Interviewer: A tryptophan on a target strand marks this site, beside a helix rich in charged residues. The target is invasion protein IalB from Roseomonas: MSGERSSRWRIAAVLLSCVPALLAPGGKAAADTAWTRRAGAWSVSLYLGERGDAWCGWTTMWTDATGGLGRSLSLQMRGAEAILFLFLEGAGTNALSPRSELALSIDGLREVALADLVRSLPNGFLMARGVLAADAGERVRLVARLAAASSIELTMPGGGTWPIPATGLAQTAPALGRCLAEMEAPGPPR

The starting binder is a nanobody, numbered sequentially along its chain: QVQLVESGGGLVQAGDSLRLACAASGITDEISIMGWFRQAPGKEREYIARIYAEAGITYYADSVKGRYTISRDNAKNTAYLQMNSLKPEDTANYYCAALVISIRGGIVTAYNYWGQGTQVTVSS

Backbone model:
Amino acid sequence: MSGERSSRWRIAAVLLSCVPALLAPGGKAAADTAWTRRAGAWSVSLYLGERGDAWCGWTTMWTDATGGLGRSLSLQMRGAEAILFLFLEGAGTNALSPRSELALSIDGLREVALADLVRSLPNGFLMARGVLAADAGERVRLVARLAAASSIELTMPGGGTWPIPATGLAQTAPALGRCLAEMEAPGPPR
Amino acid sequence: QVQLVESGGGLVQAGDSLRLACAASGITDEISIMGWFRQAPGKEREYIARIYAEAGITYYADSVKGRYTISRDNAKNTAYLQMNSLKPEDTANYYCAALVISIRGGIVTAYNYWGQGTQVTVSS
């Protein structure tokens, strides 16, 4: 039996070291995690940048079909968008090219993001990102479908189809709603 | 109905300290963020400090970092702003704000509330 617990620990360390820096405005600015809520296989985090800006992440981790290589999917939400981040342990840059299709099937209906950045990370992970929802309407529909999902699969170009755990999506969806509300600072109308 | 009432403003000398309070009343749901803004005459509004209910994490604008401290008393639904080493440029109207989160049947609704402000004047 492969070390799923070990792989989840390594993926969490990668996320802690990479996600705030990659998502921070200005590229290199540090970001902190304000809070995290976990249920099942999913977590929701509110991230705070150094300039007081905020964004949300809805994140899960699993292992590949062999059970030895860590995988993580994170939907990062800032402004009106939802951006899919995919992290693949042990993959070289030849595993994905820019403009590769990242297809997420939610209860049999496909959502597709075109990879617009592919990068090797220092800790042996390949990172790919692509916009999955480009506006607020698309994001609302995507979140609603994920919150109600029973079955999620990720399909890669030239690769297999991986089941993504759905356990915890419904339970973390209220935390995501809180996170999205908190992304906007309170204050008087303009 | 929800109301935010600021208190503790006044006239002080440079170098003095003041403590502002923001009391929230009529709260039936969780206050997820309490924060302070200030606006000096002729200037844009500045978000100077906030505190999150989750984990108690705080944010401070660079202009006040190290001199101001925000805290909250959840039992009283009250936020405090301790202002030390006050400078004439801290002269402004100080406003409290709160984000209230309501969760009903898995549906999350957020409400933004705003106080009337309290004046702080720092003489040189």

How do they meet?

Designer: The binder's CDR2 lies against the strands, CDR1 and CDR3 meet the helix, and framework residues cover the proline-rich tail. Every structure and binding effect here is computed by a predictive model, not measured.

Interviewer: Does Ser32Gln with Ile101Trp gain affinity?

Designer: No, predicted affinity drops sharply. Ser32 in CDR1 hydrogen-bonds to the target's Glu182, while Ile101 in CDR3 grazes its Arg178 and Ala181. The variant has no reliable pose. Added bulk may crowd the helix, but either edit could be responsible.

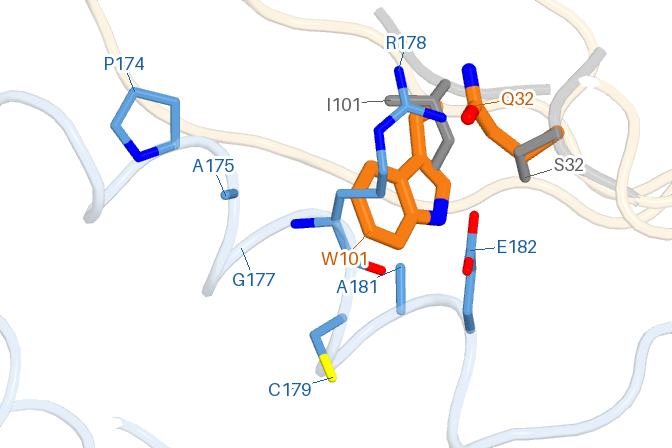
Ser32Gln and Ile101Trp overlaid on the earlier pose near target Arg178 and Glu182, with old side chains gray, new ones orange and target residues blue. In every panel, a dashed line is a polar contact in that particular model; the text counts only contacts that most of the models share.

Interviewer: Claim: Glu30Asp binds better than the current lead. Agree or disagree?

Designer: Disagree; it is predicted to bind worse. Glu30 in CDR1 forms a salt bridge with the target's Arg178, which aspartate hardly reaches. The charge is unchanged, so the shorter side chain is the likely problem.

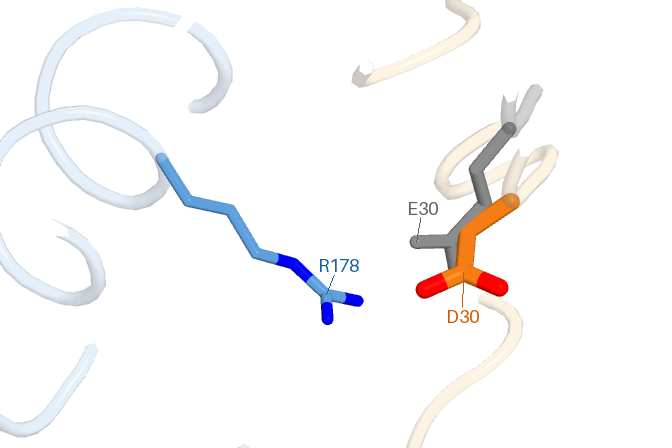
Glu30Asp beside target Arg178.

Interviewer: True or false: Tyr52Phe with Glu54Asp, both in CDR2, weakens binding.

Designer: False; predicted binding barely shifts, and the current lead stays. Phenylalanine keeps tyrosine's packing against the target's Leu46, Leu48 and Glu182. Asp54 gives up the target's Trp35 but pairs with Arg178 as well as Arg37. Contacts along the tail also rearrange, so gains and losses may cancel.

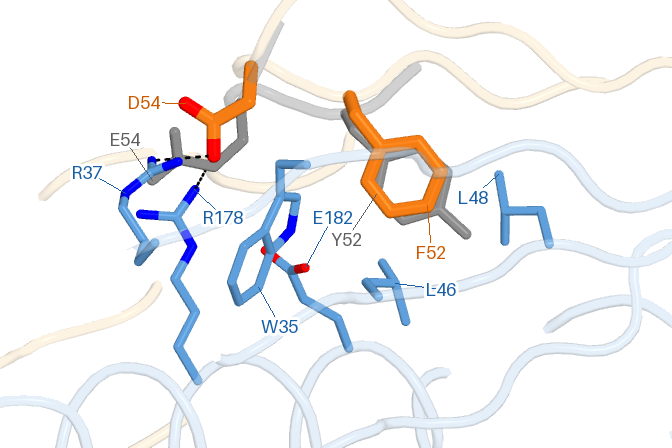
Tyr52Phe and Glu54Asp among target Trp35, Arg37, Leu46, Leu48, Arg178 and Glu182.

Interviewer: Could Glu54Tyr boost binding?

Designer: No, modelled binding stays level, so it is not adopted. Tyrosine still packs against the target's Trp35 but loses the salt bridge to Arg37. That bridge seems replaceable, perhaps offset by aromatic packing.

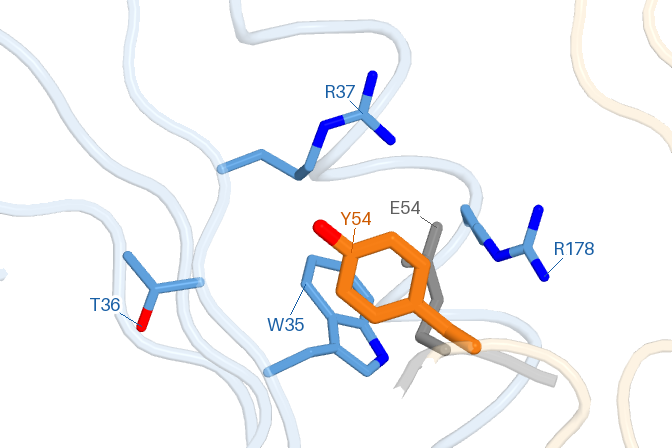
Glu54Tyr near target Trp35 and Arg37.

Interviewer: True or false: Leu99Ile with Gly106Met, both in CDR3, favors binding.

Designer: False; the prediction strongly disfavors it. Leu99 rests on the target's Ala181 and Glu182, and Gly106 skims its Pro174. No convincing complex emerges. Isoleucine's branching could spoil the fit, or losing glycine could strain the loop.

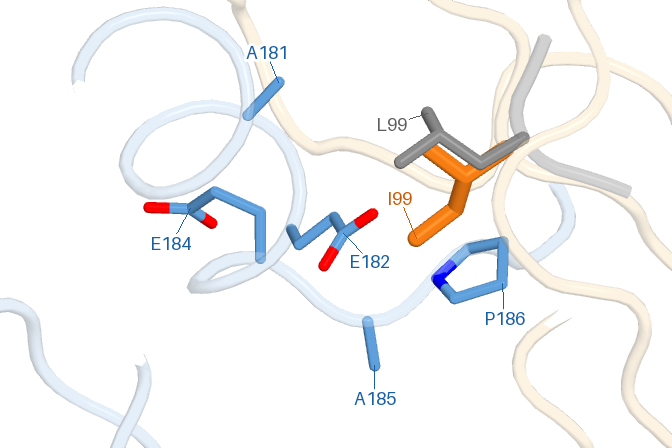
Leu99Ile overlaid on the earlier pose near target Ala181, Glu182 and Pro186.

Interviewer: Is Ser32Gly a gain-of-affinity edit?

Designer: No, it lowers predicted affinity. Glycine loses serine's hydrogen bond and packing with the target's Glu182. As this edit stands alone, it suggests that the small hydroxyl side chain helps.

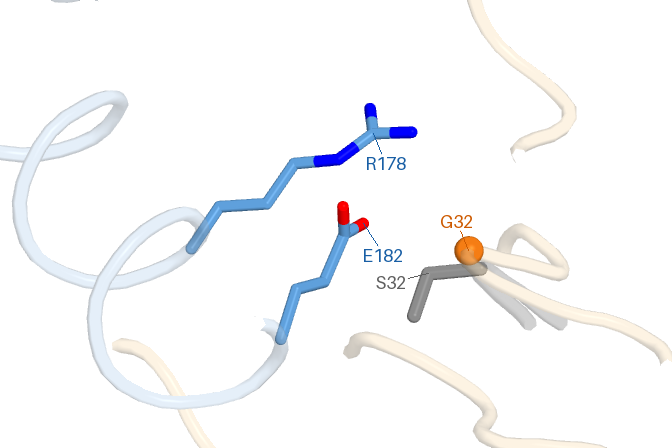
Ser32Gly near target Arg178 and Glu182.

Interviewer: Claim: Ala97Pro with Ile101Ala, in CDR3, improves on the current lead. Agree?

Designer: Disagree; computed binding is worse. Pro97 loses alanine's hold on the target's Pro186, and the pose shifts, although Ala101 now packs against its Arg178. Proline may distort the base of the loop, but the edits cannot be separated.

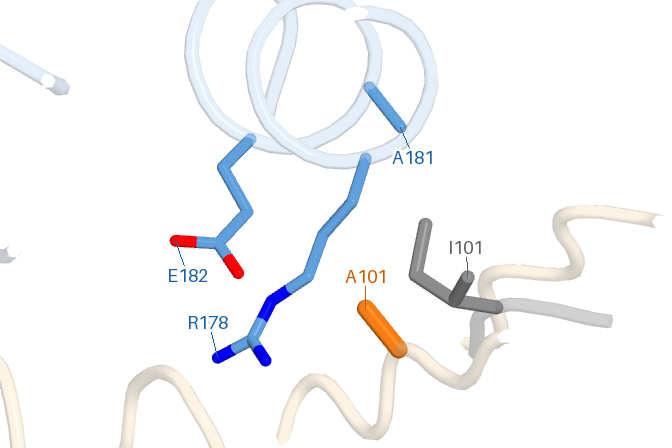
Ile101Ala near target Arg178, Ala181 and Glu182.

Interviewer: True or false: Ser32Arg with Ile33Val, in CDR1, makes a weaker binder.

Designer: True, it is predicted to be weaker. Val33 keeps isoleucine's contact with the target's Glu182 and adds Pro186. Arg32 forms a salt bridge with Glu182 but sits near the target's Arg37 and Arg178, and the binder's Glu30 loses its bridge. Repulsion plausibly outweighs the new pairing.

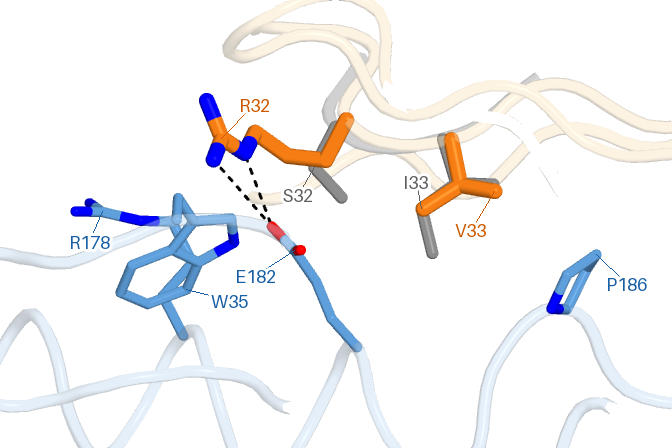
Ser32Arg and Ile33Val near target Arg178, Glu182 and Pro186.

Interviewer: Could Ala55Asp in CDR2 strengthen binding?

Designer: No, it is expected to reduce it. Alanine brushes the target's Ala34, and aspartate brushes Ala34 and Trp35. These faint contacts explain little, though an unpaired charge beside nonpolar residues could be costly.

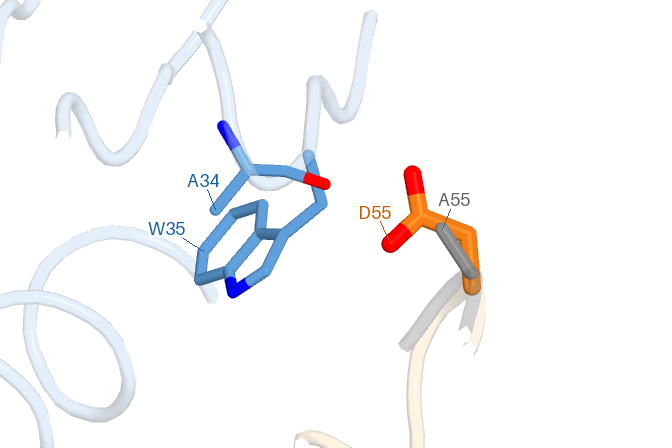
Ala55Asp beside target Ala34 and Trp35.

Interviewer: True or false: Ser32Ala with Tyr52Phe favors binding.

Designer: False; modelled binding is far worse, with no dependable pose. Alanine cannot make serine's hydrogen bond to the target's Glu182. Phe52 was tolerated earlier, which casts suspicion on Ala32, but glycine there did less harm, so the combination may matter.

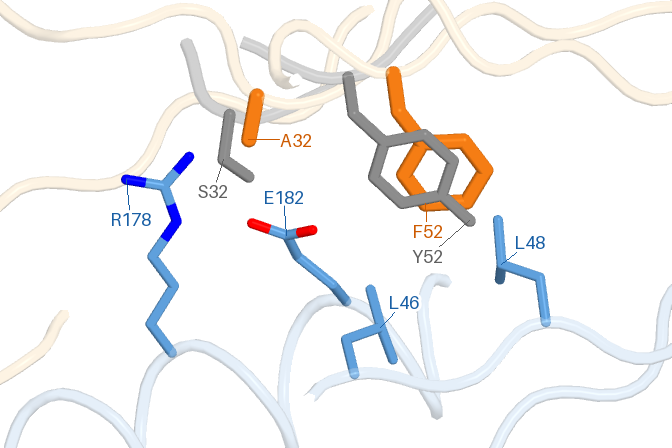
Ser32Ala and Tyr52Phe near target Leu46, Leu48, Arg178 and Glu182.

Interviewer: Does Arg50Glu with Ala98Leu raise affinity?

Designer: No, predicted affinity falls steeply. Arg50 in CDR2 hydrogen-bonds to the backbone of the target's Gly52, while Ala98 in CDR3 has no stable target contact. The pose becomes uncertain. Glutamate cannot donate that bond, and leucine might disturb the binder's own packing.

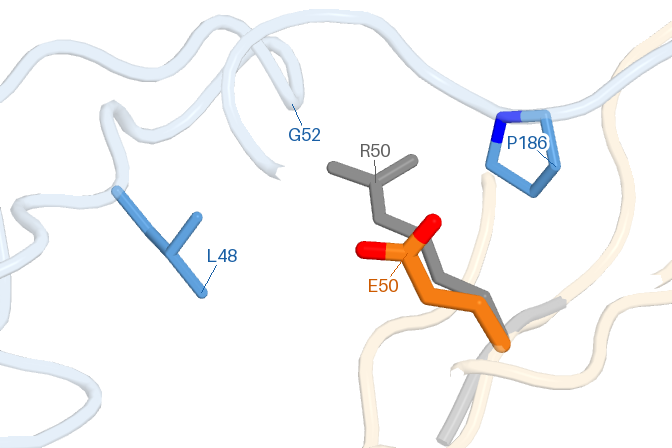
Arg50Glu overlaid on the earlier pose near target Leu48, Gly52 and Pro186.

Interviewer: Claim: Arg50Tyr with Tyr52Ile is a better binder. Agree?

Designer: Disagree; it is predicted to be much worse, and no trustworthy pose remains. This removes both the arginine that bonds to the target's Gly52 and the ring covering its Leu46 and Leu48. Either loss could matter.

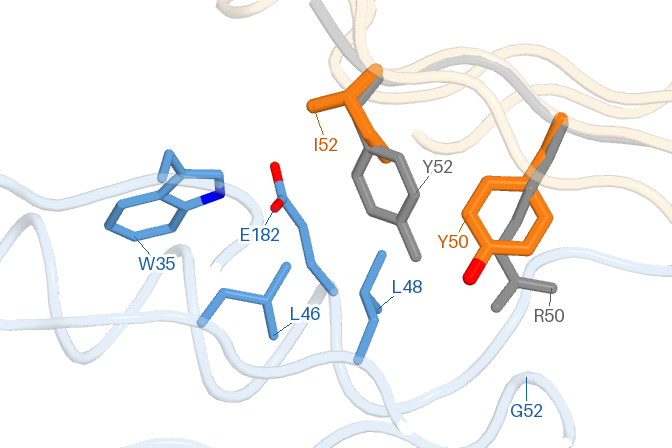
Arg50Tyr and Tyr52Ile overlaid on the earlier pose near target Leu46, Leu48 and Gly52.

Interviewer: True or false: Ile101Trp with Asn112Phe weakens binding.

Designer: True, and by a lot in the prediction. Asn112 in CDR3 packs against the target's Pro186, but the variant cannot be placed with confidence. Both variants carrying Trp101 fare badly, hinting at crowding, though neither isolates it.

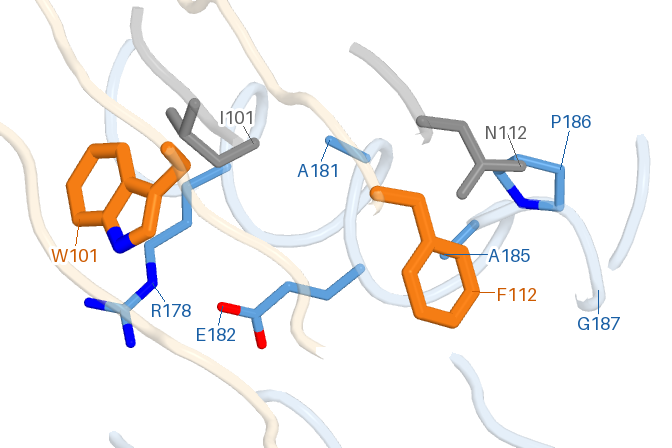
Ile101Trp and Asn112Phe near target Arg178, Ala181 and Pro186.

Interviewer: Could Leu99Gly boost binding?

Designer: No, computed binding drops drastically. Glycine removes the side chain resting on the target's Ala181 and Glu182, leaving no credible pose. Leucine probably anchors CDR3 on the helix.

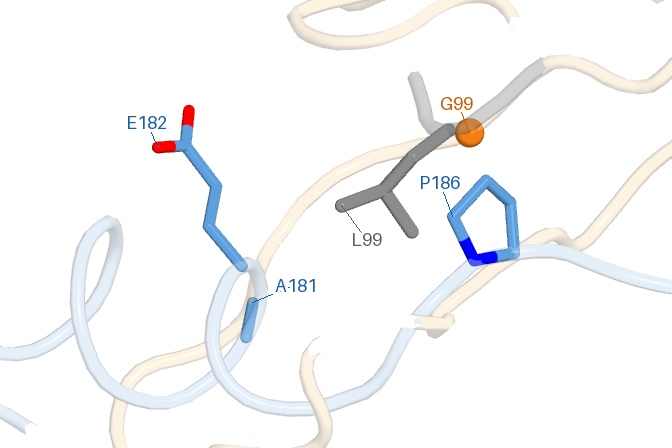
Leu99Gly overlaid on the earlier pose near target Ala181, Glu182 and Pro186.

Interviewer: True or false: Ala97Val with Gly106Trp favors binding.

Designer: False; it is predicted to disfavor binding. Val97 still packs against the target's Pro186, and Trp106 only skims its Pro174, as glycine did. The extra bulk adds no contact, and the loss itself is unexplained.

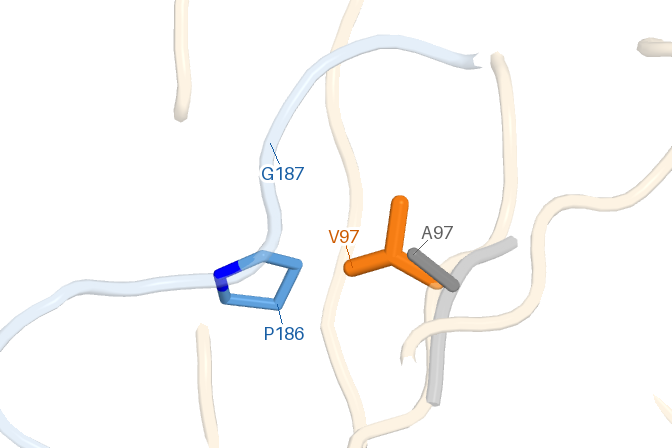
Ala97Val beside target Pro186 and Gly187.

Interviewer: Does Ile103Asp in CDR3 gain affinity?

Designer: No, predicted affinity is far lower. Ile103 has no lasting target contact, yet aspartate leaves the pose unresolved. Contacts cannot account for this; isoleucine may support the loop's shape.

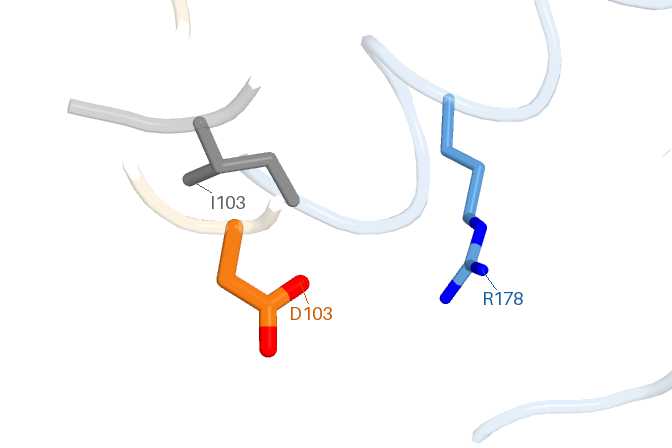
Ile103Asp with target Arg178.

Interviewer: Claim: Ile57Tyr with Asn112Ser beats the current lead. Agree?

Designer: Agree, it is predicted to bind better and becomes the current lead, with both edits kept. Ile57 in CDR2 packed only against the target's Ala34. Tyrosine also covers its Asp32 and Leu48 and hydrogen-bonds to Asp32, while Ser112 loosens contact with its Pro186. Elsewhere, the binder's Tyr59 gains a bond to the backbone of the target's Arg51. A ring with a hydroxyl suits this mixed surface, but its share of the gain is not isolated.

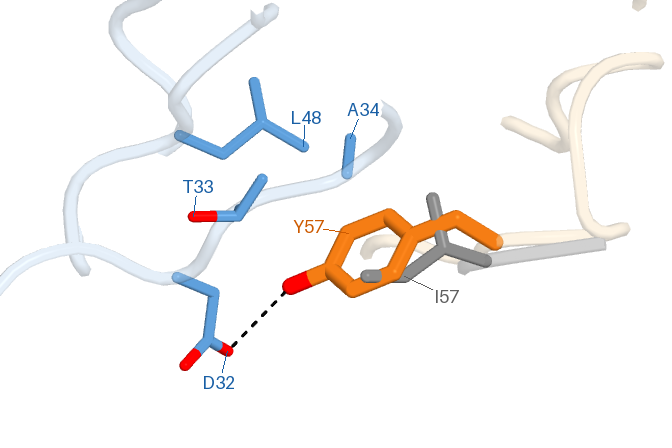
Ile57Tyr near target Asp32, Ala34 and Leu48.

Interviewer: True or false: Ser112Arg weakens binding relative to the current lead.

Designer: False, predicted binding strengthens, and the edit is kept. Serine hardly touched the target's Pro186, whereas arginine hydrogen-bonds to the backbone of its Ala181, probably thanks to its reach. The binder's framework Tyr47 also gains a bond to the Pro186 backbone. These seem to outweigh some lost packing and the binder's Arg45 nearing the target's Arg190.

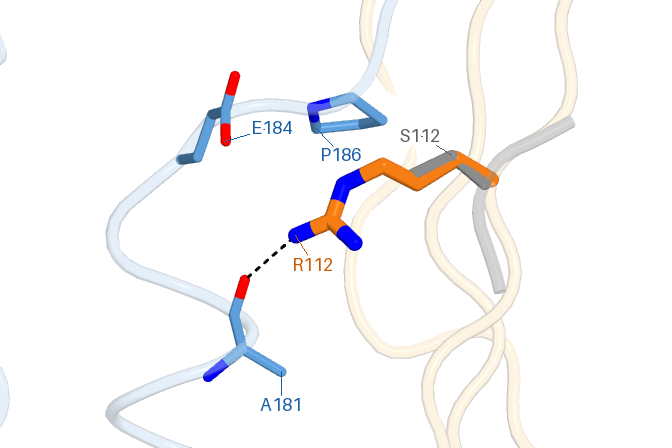
Ser112Arg near target Ala181, Glu184 and Pro186.

Interviewer: Which design is best overall?

Designer: That variant, which differs from the start by Ile57Tyr and Asn112Arg. It is predicted to bind better than the start, with moderate confidence in its interface. Its sequence is: QVQLVESGGGLVQAGDSLRLACAASGITDEISIMGWFRQAPGKEREYIARIYAEAGYTYYADSVKGRYTISRDNAKNTAYLQMNSLKPEDTANYYCAALVISIRGGIVTAYRYWGQGTQVTVSS

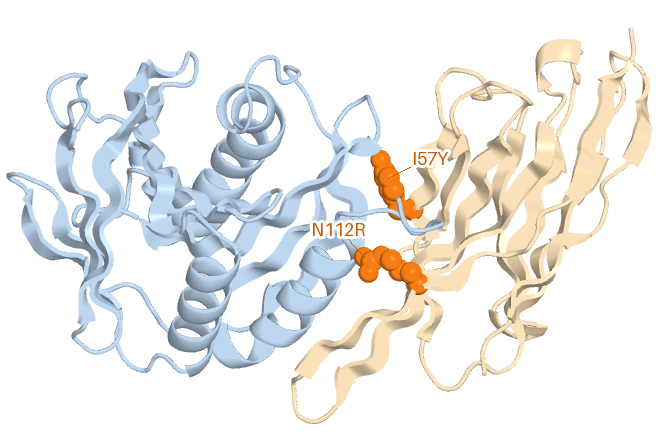
The final complex, with the target pale blue, the binder pale orange and side chains that differ from the start as orange spheres.

Interviewer: What does this target want from a binder?

Designer: On the helix, the predictions favor a long acidic side chain at binder position 30 for the target's Arg178, a small hydroxyl at 32 for Glu182, leucine at 99 for packing, and arginine at 112 for the Ala181 backbone. On the strands, they favor an aromatic ring at 52 over the target's leucines, tyrosine at 57 reaching Asp32, and arginine at 50 for the neighboring Gly52 backbone, though that evidence comes from paired edits. Position 54 tolerates an acid or tyrosine. The best design also keeps Ala97 and its framework aromatics against the target's tail.

The predictions disfavor shortening the side chains at 30 or 99 and placing aspartate at 55 or 103. Less certainly, they argue against positive charge at 32 and bulky residues at 101 or 106.